Mutating an antibody Fv against quinol monooxygenase YgiN

The target is quinol monooxygenase YgiN from Paenibacillus: MIIIHAELVIDSAHREAFLEKARATVEATLREEGNLGYKLYEDADRPNTFLFVEKWASKEAIDLHGKSEYFTSFFAAASGWLQAPFKPEIFVVQAPAQ

The starting antibody Fv is: VH: EVQLVQSGAEVKKPGASVKVSCKASGYNFAEKWMYWVRQAPGQGLEWIGEILPYKVKTNFNEKFKSRATLTVDTSTSTAYLELSSLRSEDTAVYYCARDGGFIYWGQGTLVTVSS VL: DIQMTQSPSSLSASVGDRVTITCKASQNINTDLAWFQQKPGKAPKGLIRSADVLNSGVPSRFSGSGSGTDFTLTISSLQPEDFATYYCQQYYSMPYTFGQGTKVEIK

The two are predicted to dock like this:
Amino acid sequence: MIIIHAELVIDSAHREAFLEKARATVEATLREEGNLGYKLYEDADRPNTFLFVEKWASKEAIDLHGKSEYFTSFFAAASGWLQAPFKPEIFVVQAPAQ
Amino acid sequence: EVQLVQSGAEVKKPGASVKVSCKASGYNFAEKWMYWVRQAPGQGLEWIGEILPYKVKTNFNEKFKSRATLTVDTSTSTAYLELSSLRSEDTAVYYCARDGGFIYWGQGTLVTVSS
Amino acid sequence: DIQMTQSPSSLSASVGDRVTITCKASQNINTDLAWFQQKPGKAPKGLIRSADVLNSGVPSRFSGSGSGTDFTLTISSLQPEDFATYYCQQYYSMPYTFGQGTKVEIK
């Protein structure tokens, strides 16, 4: 299983446009067979600092997602609104312990 | 493993409604799209609609939109299709399915509409 | 609506034969195409997604190819258990639509 933590610090003027596109991207990503989870969080103390927590079955699944029209369109828009460098973290993990 | 277990066969009269259930296990039910498809006897497959459980967001084939209702009970990981104003042409096996490209299928529920 | 057209509607073949089934979309669907196998009285079984990605547990004799409007399912060496009806389906845009099916009969 692969986990991605993708932090985005978004310009406050574009918050609502970002959330609209991000929500649509979440809904579309949840259709993907190789996706095991895809959620957007916001930092409780830092408005407009968002975190995608993504869970993937394989690198192939991530690559297919990265080529999708809805993701590339979303990322093109979101990258223009960034207020800090985009530096996602990628973890190769075993399934969660219970 | 991923399992989709549907309710049993139904016999209905024209003008009635039917409610088919699909109980899911082996994955995060709330956060994956559930799809509904039917197959009339000797016919091909026809997409009815879909639901994303945690948002209760639905999309429908326009053909069914006025008669179909999709619901979920996340506490039991169960999706429901209700089809109203039944006609003999609605006689079919109804399937639930998961994921785009419909990789996981329920066993099907035969709904027979006859007088 | 995007129309999906399969060819042939039916075929007869011998065990060991190479079988090819085609699917044509009425407009571009990129690679958002799936193939299914259905045996009489059974639910469909997903074989291939994204035009050419083999689903887990599906024998390697099955393969898919194509993009845009023209797609192919190939069975490299037909087995007795491959007697079934095969469907293609697009999931590029709503309503999602299926081909009419191809019945494969074993001689």

All structures and mutation effects here are inferred by computation rather than measured. Numbering is sequential along each chain, H: and L: mark the antibody's heavy and light chains, and unprefixed residues belong to the target.

Would H:E31G with H:Y104S be a gain or a loss for binding? H:E31, in CDR-H1, forms a salt bridge with K39 on a target strand, and H:Y104, in CDR-H3, grazes E33 in a target loop.

Prediction: Neither one, so the starting design remains the current lead. The glycine only brushes L30, the serine makes no lasting contact, and H:K32 now rests against L30. The K39 salt bridge appears dispensable, perhaps because exposed charges pair weakly in water.

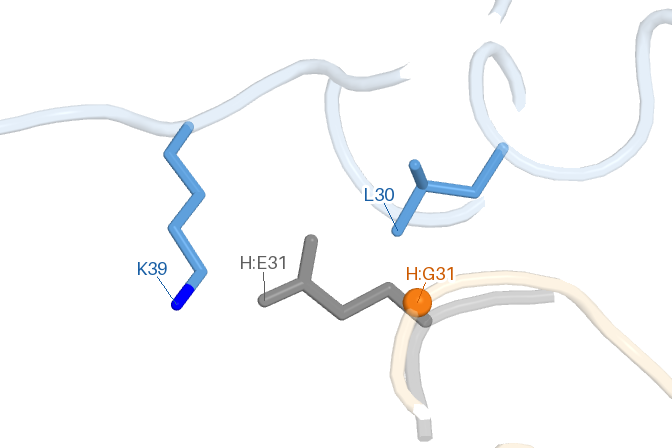
H:E31G is shown near L30 and K39, with the old side chain gray, the new one orange and target residues blue. Only one of the repeated predictions is pictured each time, with dashes for its possible hydrogen bonds; only those that persist from model to model count as bonds in the text.

Do H:Y35L and L:R49T make this binder stickier? H:Y35 hydrogen-bonds to R31 on a target helix, while the framework residue L:R49 lies against E33 and forms a salt bridge with it.

Prediction: No, far less sticky, and the variant is dropped. It has no reliable modelled placement on the target. Leucine cannot make the hydrogen bond, and threonine lacks arginine's reach and charge, but the two effects cannot be separated.

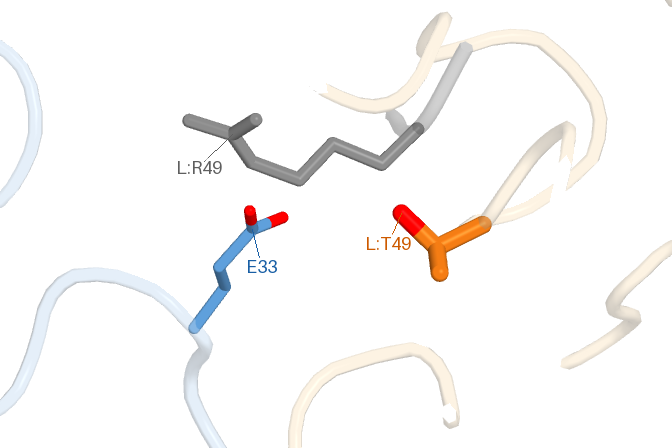
L:R49T is shown with E33.

Should I expect H:K32T with H:Y104G to boost binding? H:K32, in CDR-H1, hydrogen-bonds to the backbone of L30, E32 and N35, where the helix gives way to a loop. H:Y104 just reaches E33.

Prediction: No, expect a steep decline, so neither is kept. No dependable bound structure emerges. Lysine's positive tip suits backbone carbonyls at a helix end, and threonine is too short to replace it. Since serine was tolerated at H:104, H:K32T is the likelier cause, though glycine could also loosen CDR-H3.

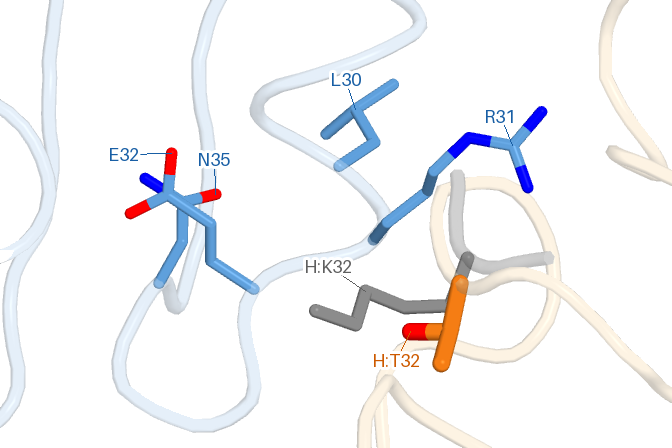
H:K32T is laid onto the earlier design's pose beside L30, R31, E32 and N35.

Do H:L52Y and H:G100A disrupt association with the target? H:L52, in CDR-H2, sits against L30, and H:G100, in CDR-H3, makes a backbone-to-backbone hydrogen bond with R31.

Prediction: Yes, association is severely disrupted, and the current lead stands. The variant cannot be placed with confidence. A bulky tyrosine may not fit where two leucines met, although the alanine's share is unknown.

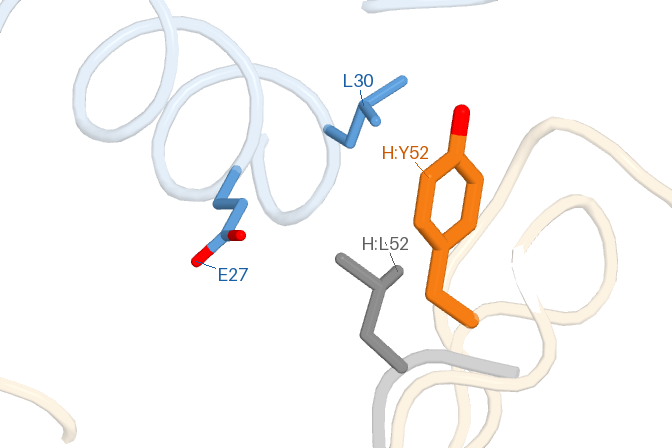
H:L52Y is shown with E27 and L30.

Do H:E31Q and H:G100Q reduce affinity? The glutamate pairs with K39, and the glycine binds R31 through its backbone.

Prediction: No, affinity seems steady, and the current lead is unchanged. H:Q31 gives up the salt bridge and skims L30, G37, Y38 and K39. H:Q100 retains the backbone bond and lays its side chain along R31. There is evidently room at H:100, which casts more suspicion on H:L52Y in the previous variant.

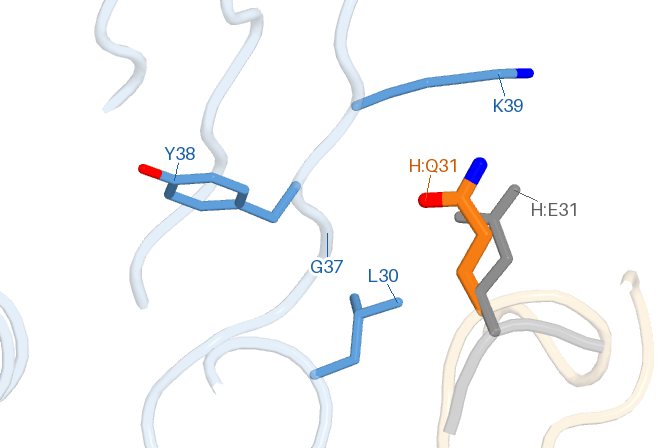
H:E31Q is shown with L30, G37, Y38 and K39.

Is H:G100Q with L:Y92R worth making? H:G100 has its backbone bond to R31, while L:Y92, in CDR-L3, has no consistent contact with the target.

Prediction: Probably, yes. A gain in binding is expected, and this variant becomes the current lead. H:Q100 again keeps the bond and leans on R31, and L:R92 forms a salt bridge with E69 on a target helix. The long, positive arginine plausibly supplies the gain by engaging an acid that tyrosine did not, but neither mutation is tested alone.

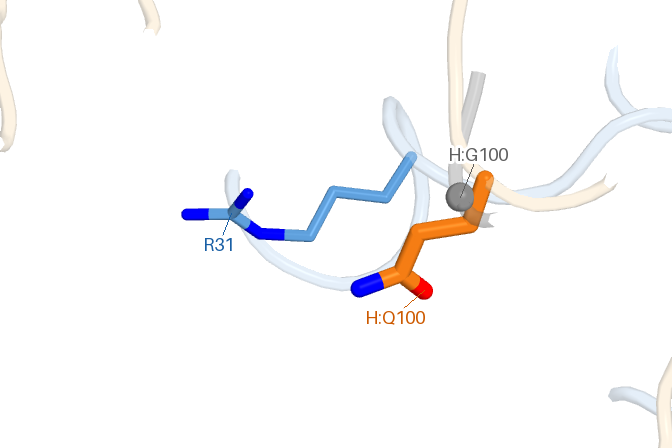
H:G100Q is shown with R31.

Would H:F102V be a gain or a loss for binding? H:F102 lies in CDR-H3 but does not steadily touch the target.

Prediction: Neither one, and it is not adopted. Valine also stays clear of the target, so the smaller hydrophobic side chain seems to serve about as well.

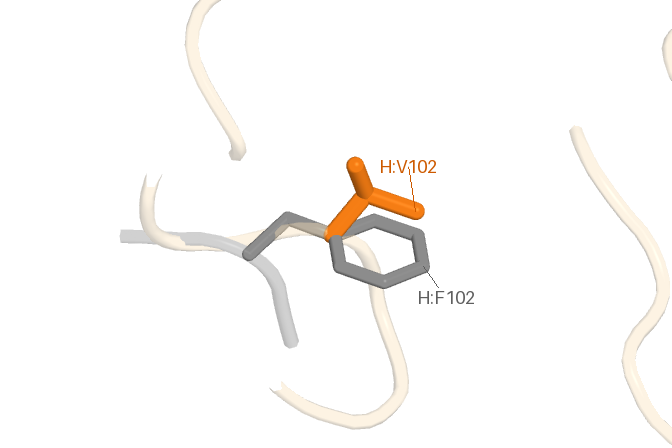
H:F102V is shown, with no target residue close enough to be drawn.

Do H:D99Y and H:G101Y make the binder stickier? Both lie in CDR-H3. In the current lead, H:D99 holds its negative charge close to that of E33, and H:G101 makes no regular contact.

Prediction: No, less sticky, so both are set aside. The tyrosines press against E33, and H:Y101 hydrogen-bonds to its backbone. However, H:Q100 loses its backbone bond to R31, L:N30 its hydrogen bond to E69, and L:V53 its contact with L64. The added bulk may shift the binder enough to outweigh any relief from charge repulsion.

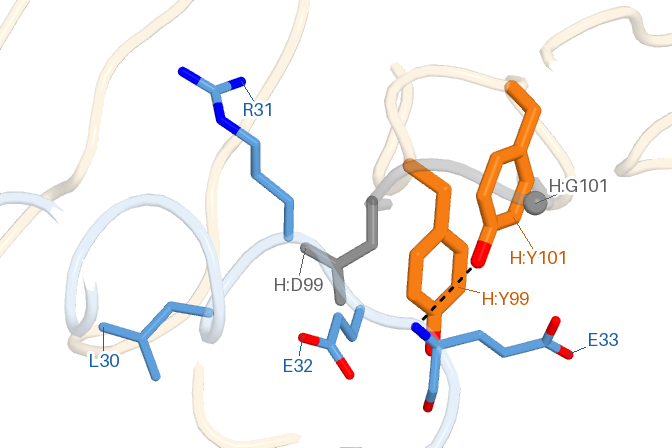
H:D99Y and H:G101Y are shown with L30, R31, E32 and E33.

Should I expect H:D99G with H:I103A to boost binding? H:D99 sits near the like-charged E33, and H:I103, further along CDR-H3, rests on that same residue.

Prediction: Yes, a boost is likely, and both mutations join the current lead. H:G99 barely reaches E33, and H:A103 has no steady contact. H:Q100 moves from R31 to hydrogen-bond with E33, H:W33 settles against E27, and L:V53 leaves L64. Removing the negative charge without adding bulk may let the loop accommodate E33 better, though the credit belongs to the pair.

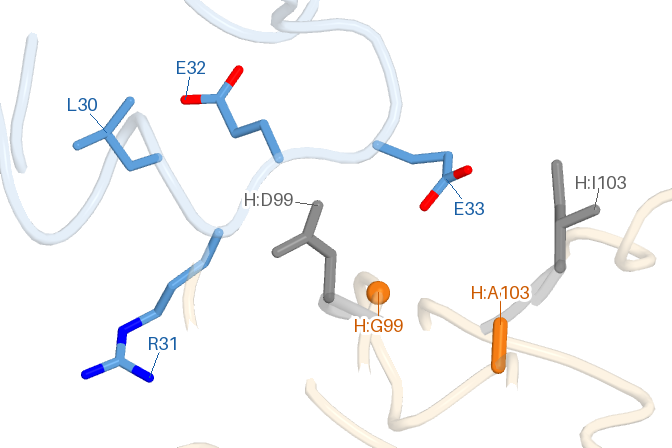
H:D99G and H:I103A are shown with L30, R31, E32 and E33.

Does H:W33Q disrupt association? This CDR-H1 tryptophan lies across E27, L30 and R31 on the helix and hydrogen-bonds to the backbone of E27.

Prediction: Yes, association is badly disrupted, and the tryptophan stays. Glutamine preserves the hydrogen bond and the contact with R31 but no longer covers E27 or L30, and H:K55 loses its salt bridge to E27. The bond alone seems insufficient without the broad ring.

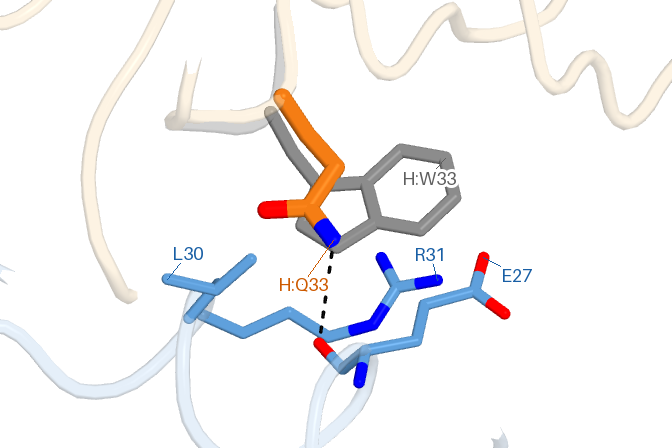
H:W33Q is shown with E27, L30 and R31.

Do H:E31L and H:L52M reduce affinity? H:E31 lies against K39 and pairs with its charge, while H:L52 makes a hydrophobic contact with L30.

Prediction: Yes, affinity seems to decrease sharply, and neither is carried forward. H:L31 still touches K39, now joined by H:Y54, and H:M52 still touches L30. The H:E31 salt bridge is gone, as is the one from H:K55 to E27. These changes do not fully explain so large a fall. Earlier variants tolerated losing H:E31, so flexible methionine may be a poor substitute at H:52, but a leucine at H:31 could also be responsible.

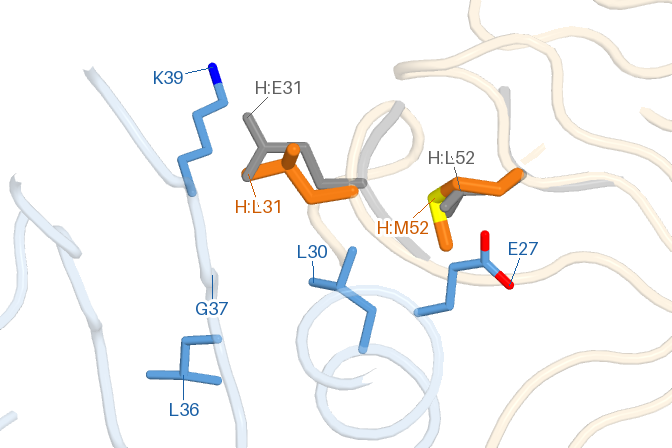
H:E31L and H:L52M are shown with E27, L30, L36, G37 and K39.

Is H:W33Y worth making? The tryptophan covers E27, L30 and R31 and donates a hydrogen bond to the E27 backbone.

Prediction: Probably not, as binding is expected to fall a long way. The current lead is retained. Tyrosine contacts L30 and R31 and hydrogen-bonds to R31, but loses its hold on E27. H:K55 now leans on E27, and H:Q100 swings from E33 back to R31. Taken with the glutamine result, this suggests that the site needs both tryptophan's wide surface and its well-placed ring NH.

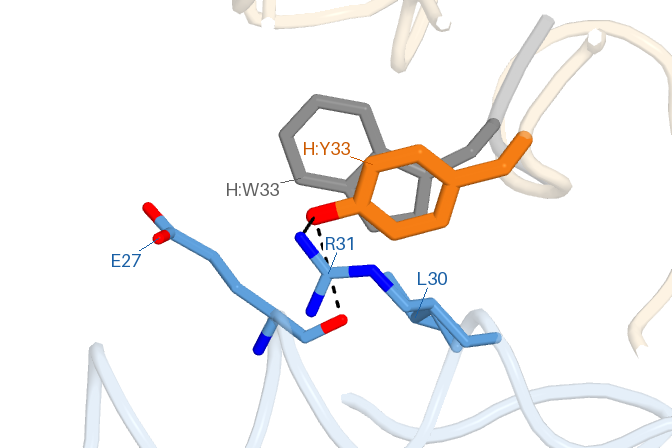
H:W33Y is shown with E27, L30 and R31.

Would H:L52S with L:R49I be a gain or a loss for binding? H:L52 nestles against L30, and in the current lead L:R49 rests on E33.

Prediction: A large loss, and the variant is discarded. It yields no trustworthy pose. Serine offers L30 little hydrophobic surface, and isoleucine removes a positive charge beside E33. Every variant changing either position fares much worse, but always with a second mutation present.

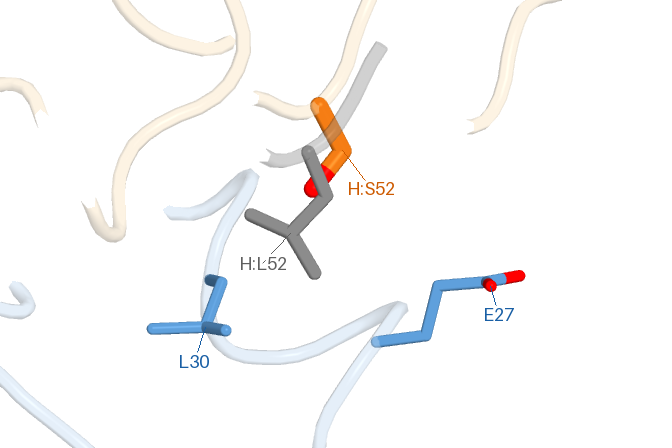
H:L52S is shown with E27 and L30.

Do H:Y35S and H:E50Y make the binder stickier? H:Y35 now only grazes R31, while H:E50, in CDR-H2, forms a salt bridge with it.

Prediction: No, much less sticky, so the current lead holds. The bound arrangement is too uncertain to read contacts from. Tyrosine at H:50 would deprive R31 of its negative partner and might crowd it, though this variant alone cannot apportion the loss.

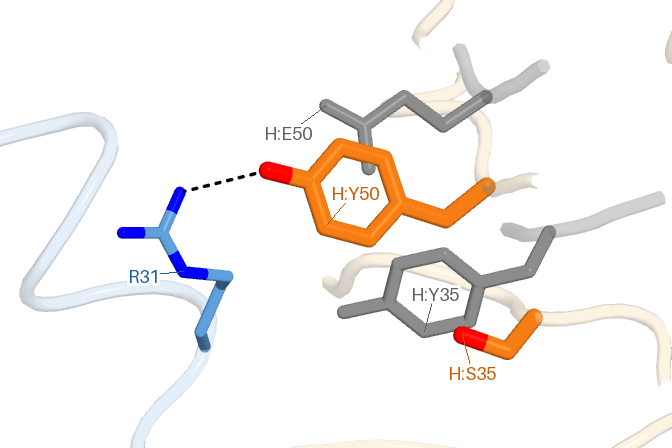
H:E50Y and H:Y35S are shown with R31.

Should I expect L:N30D to boost binding? L:N30, in CDR-L1, lightly touches E69.

Prediction: No, expect no real change, and the asparagine is kept. Aspartate makes no lasting contact, so it probably stays far enough from E69 for repulsion to matter little.

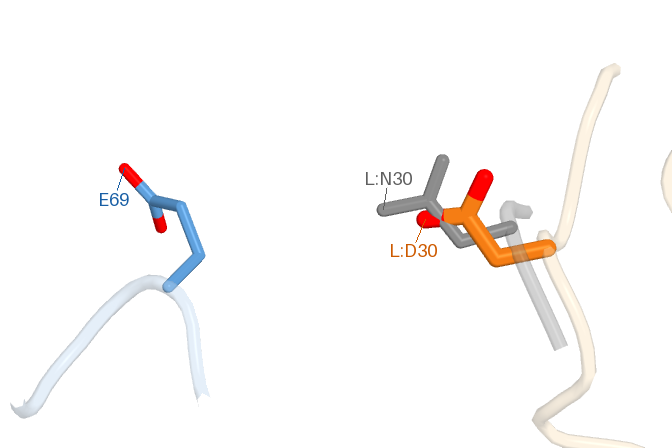
L:N30D is shown with E69.

Does H:Y35S on its own disrupt association? The tyrosine makes only a glancing contact with R31.

Prediction: No, association is promoted, and this variant becomes the current lead. Serine has no steady target contact, but H:Q100 shifts from E33 to R31, restoring its backbone bond and side-chain contact, and H:K55 lies against E27. A small residue may give R31 and its neighbors room to settle. H:W33Y produced similar shifts, however, so they cannot explain the gain by themselves. This result also points to H:E50Y as the damaging mutation in the earlier pair.

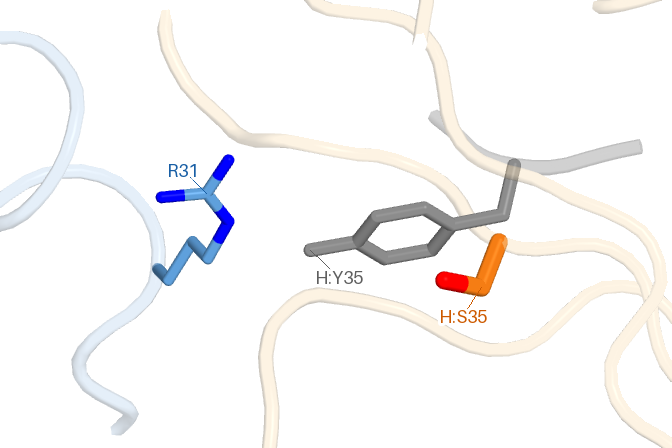
H:Y35S is shown with R31.

The best design overall carries H:Y35S, H:D99G, H:G100Q, H:I103A and L:Y92R. It is predicted to bind far better than the starting design, with a confidently modelled interface. Its sequence is: VH: EVQLVQSGAEVKKPGASVKVSCKASGYNFAEKWMSWVRQAPGQGLEWIGEILPYKVKTNFNEKFKSRATLTVDTSTSTAYLELSSLRSEDTAVYYCARGQGFAYWGQGTLVTVSS VL: DIQMTQSPSSLSASVGDRVTITCKASQNINTDLAWFQQKPGKAPKGLIRSADVLNSGVPSRFSGSGSGTDFTLTISSLQPEDFATYYCQQYRSMPYTFGQGTKVEIK

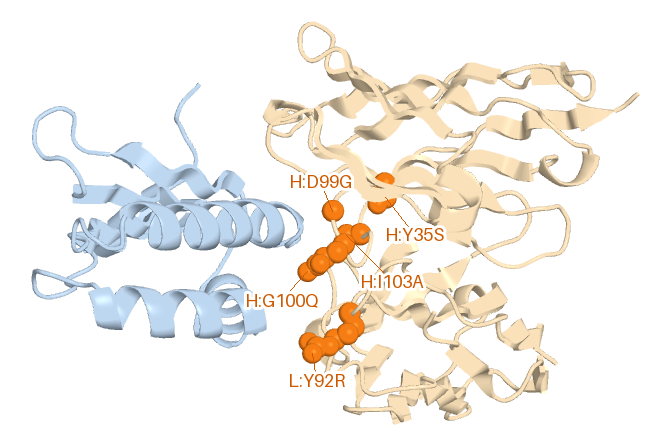
The whole final complex is shown with the target pale blue, the binder pale orange and side chains that differ from the start as orange spheres.

The predictions favor a binder centered on the helix bearing E27, L30 and R31. They call for tryptophan at H:33 across these residues, glutamate at H:50 to pair with R31, and probably leucine at H:52 against L30 and lysine at H:32 for the backbone at the helix end. H:K55 and H:K57 complement the charge of E27, while H:Q100 and L:Y96 help hold R31. Small serine is preferred to tyrosine at H:35.

Around E33, the predictions favor small, uncharged residues at H:99 and H:103 with positive charge nearby. In the final model H:R98 forms a salt bridge with E33, and H:A103, H:Y104 and L:R49 rest against it. Arginine at L:92 suits E69, and L:S50 and L:V53 add contact around L64. The K39 salt bridge appears optional, and the changes tried at H:102 and L:30 matter little. The models argue against replacing H:W33 or H:E50 and against loading CDR-H3 with tyrosines beside E33, and they urge caution over changing H:K32, H:L52 or L:R49.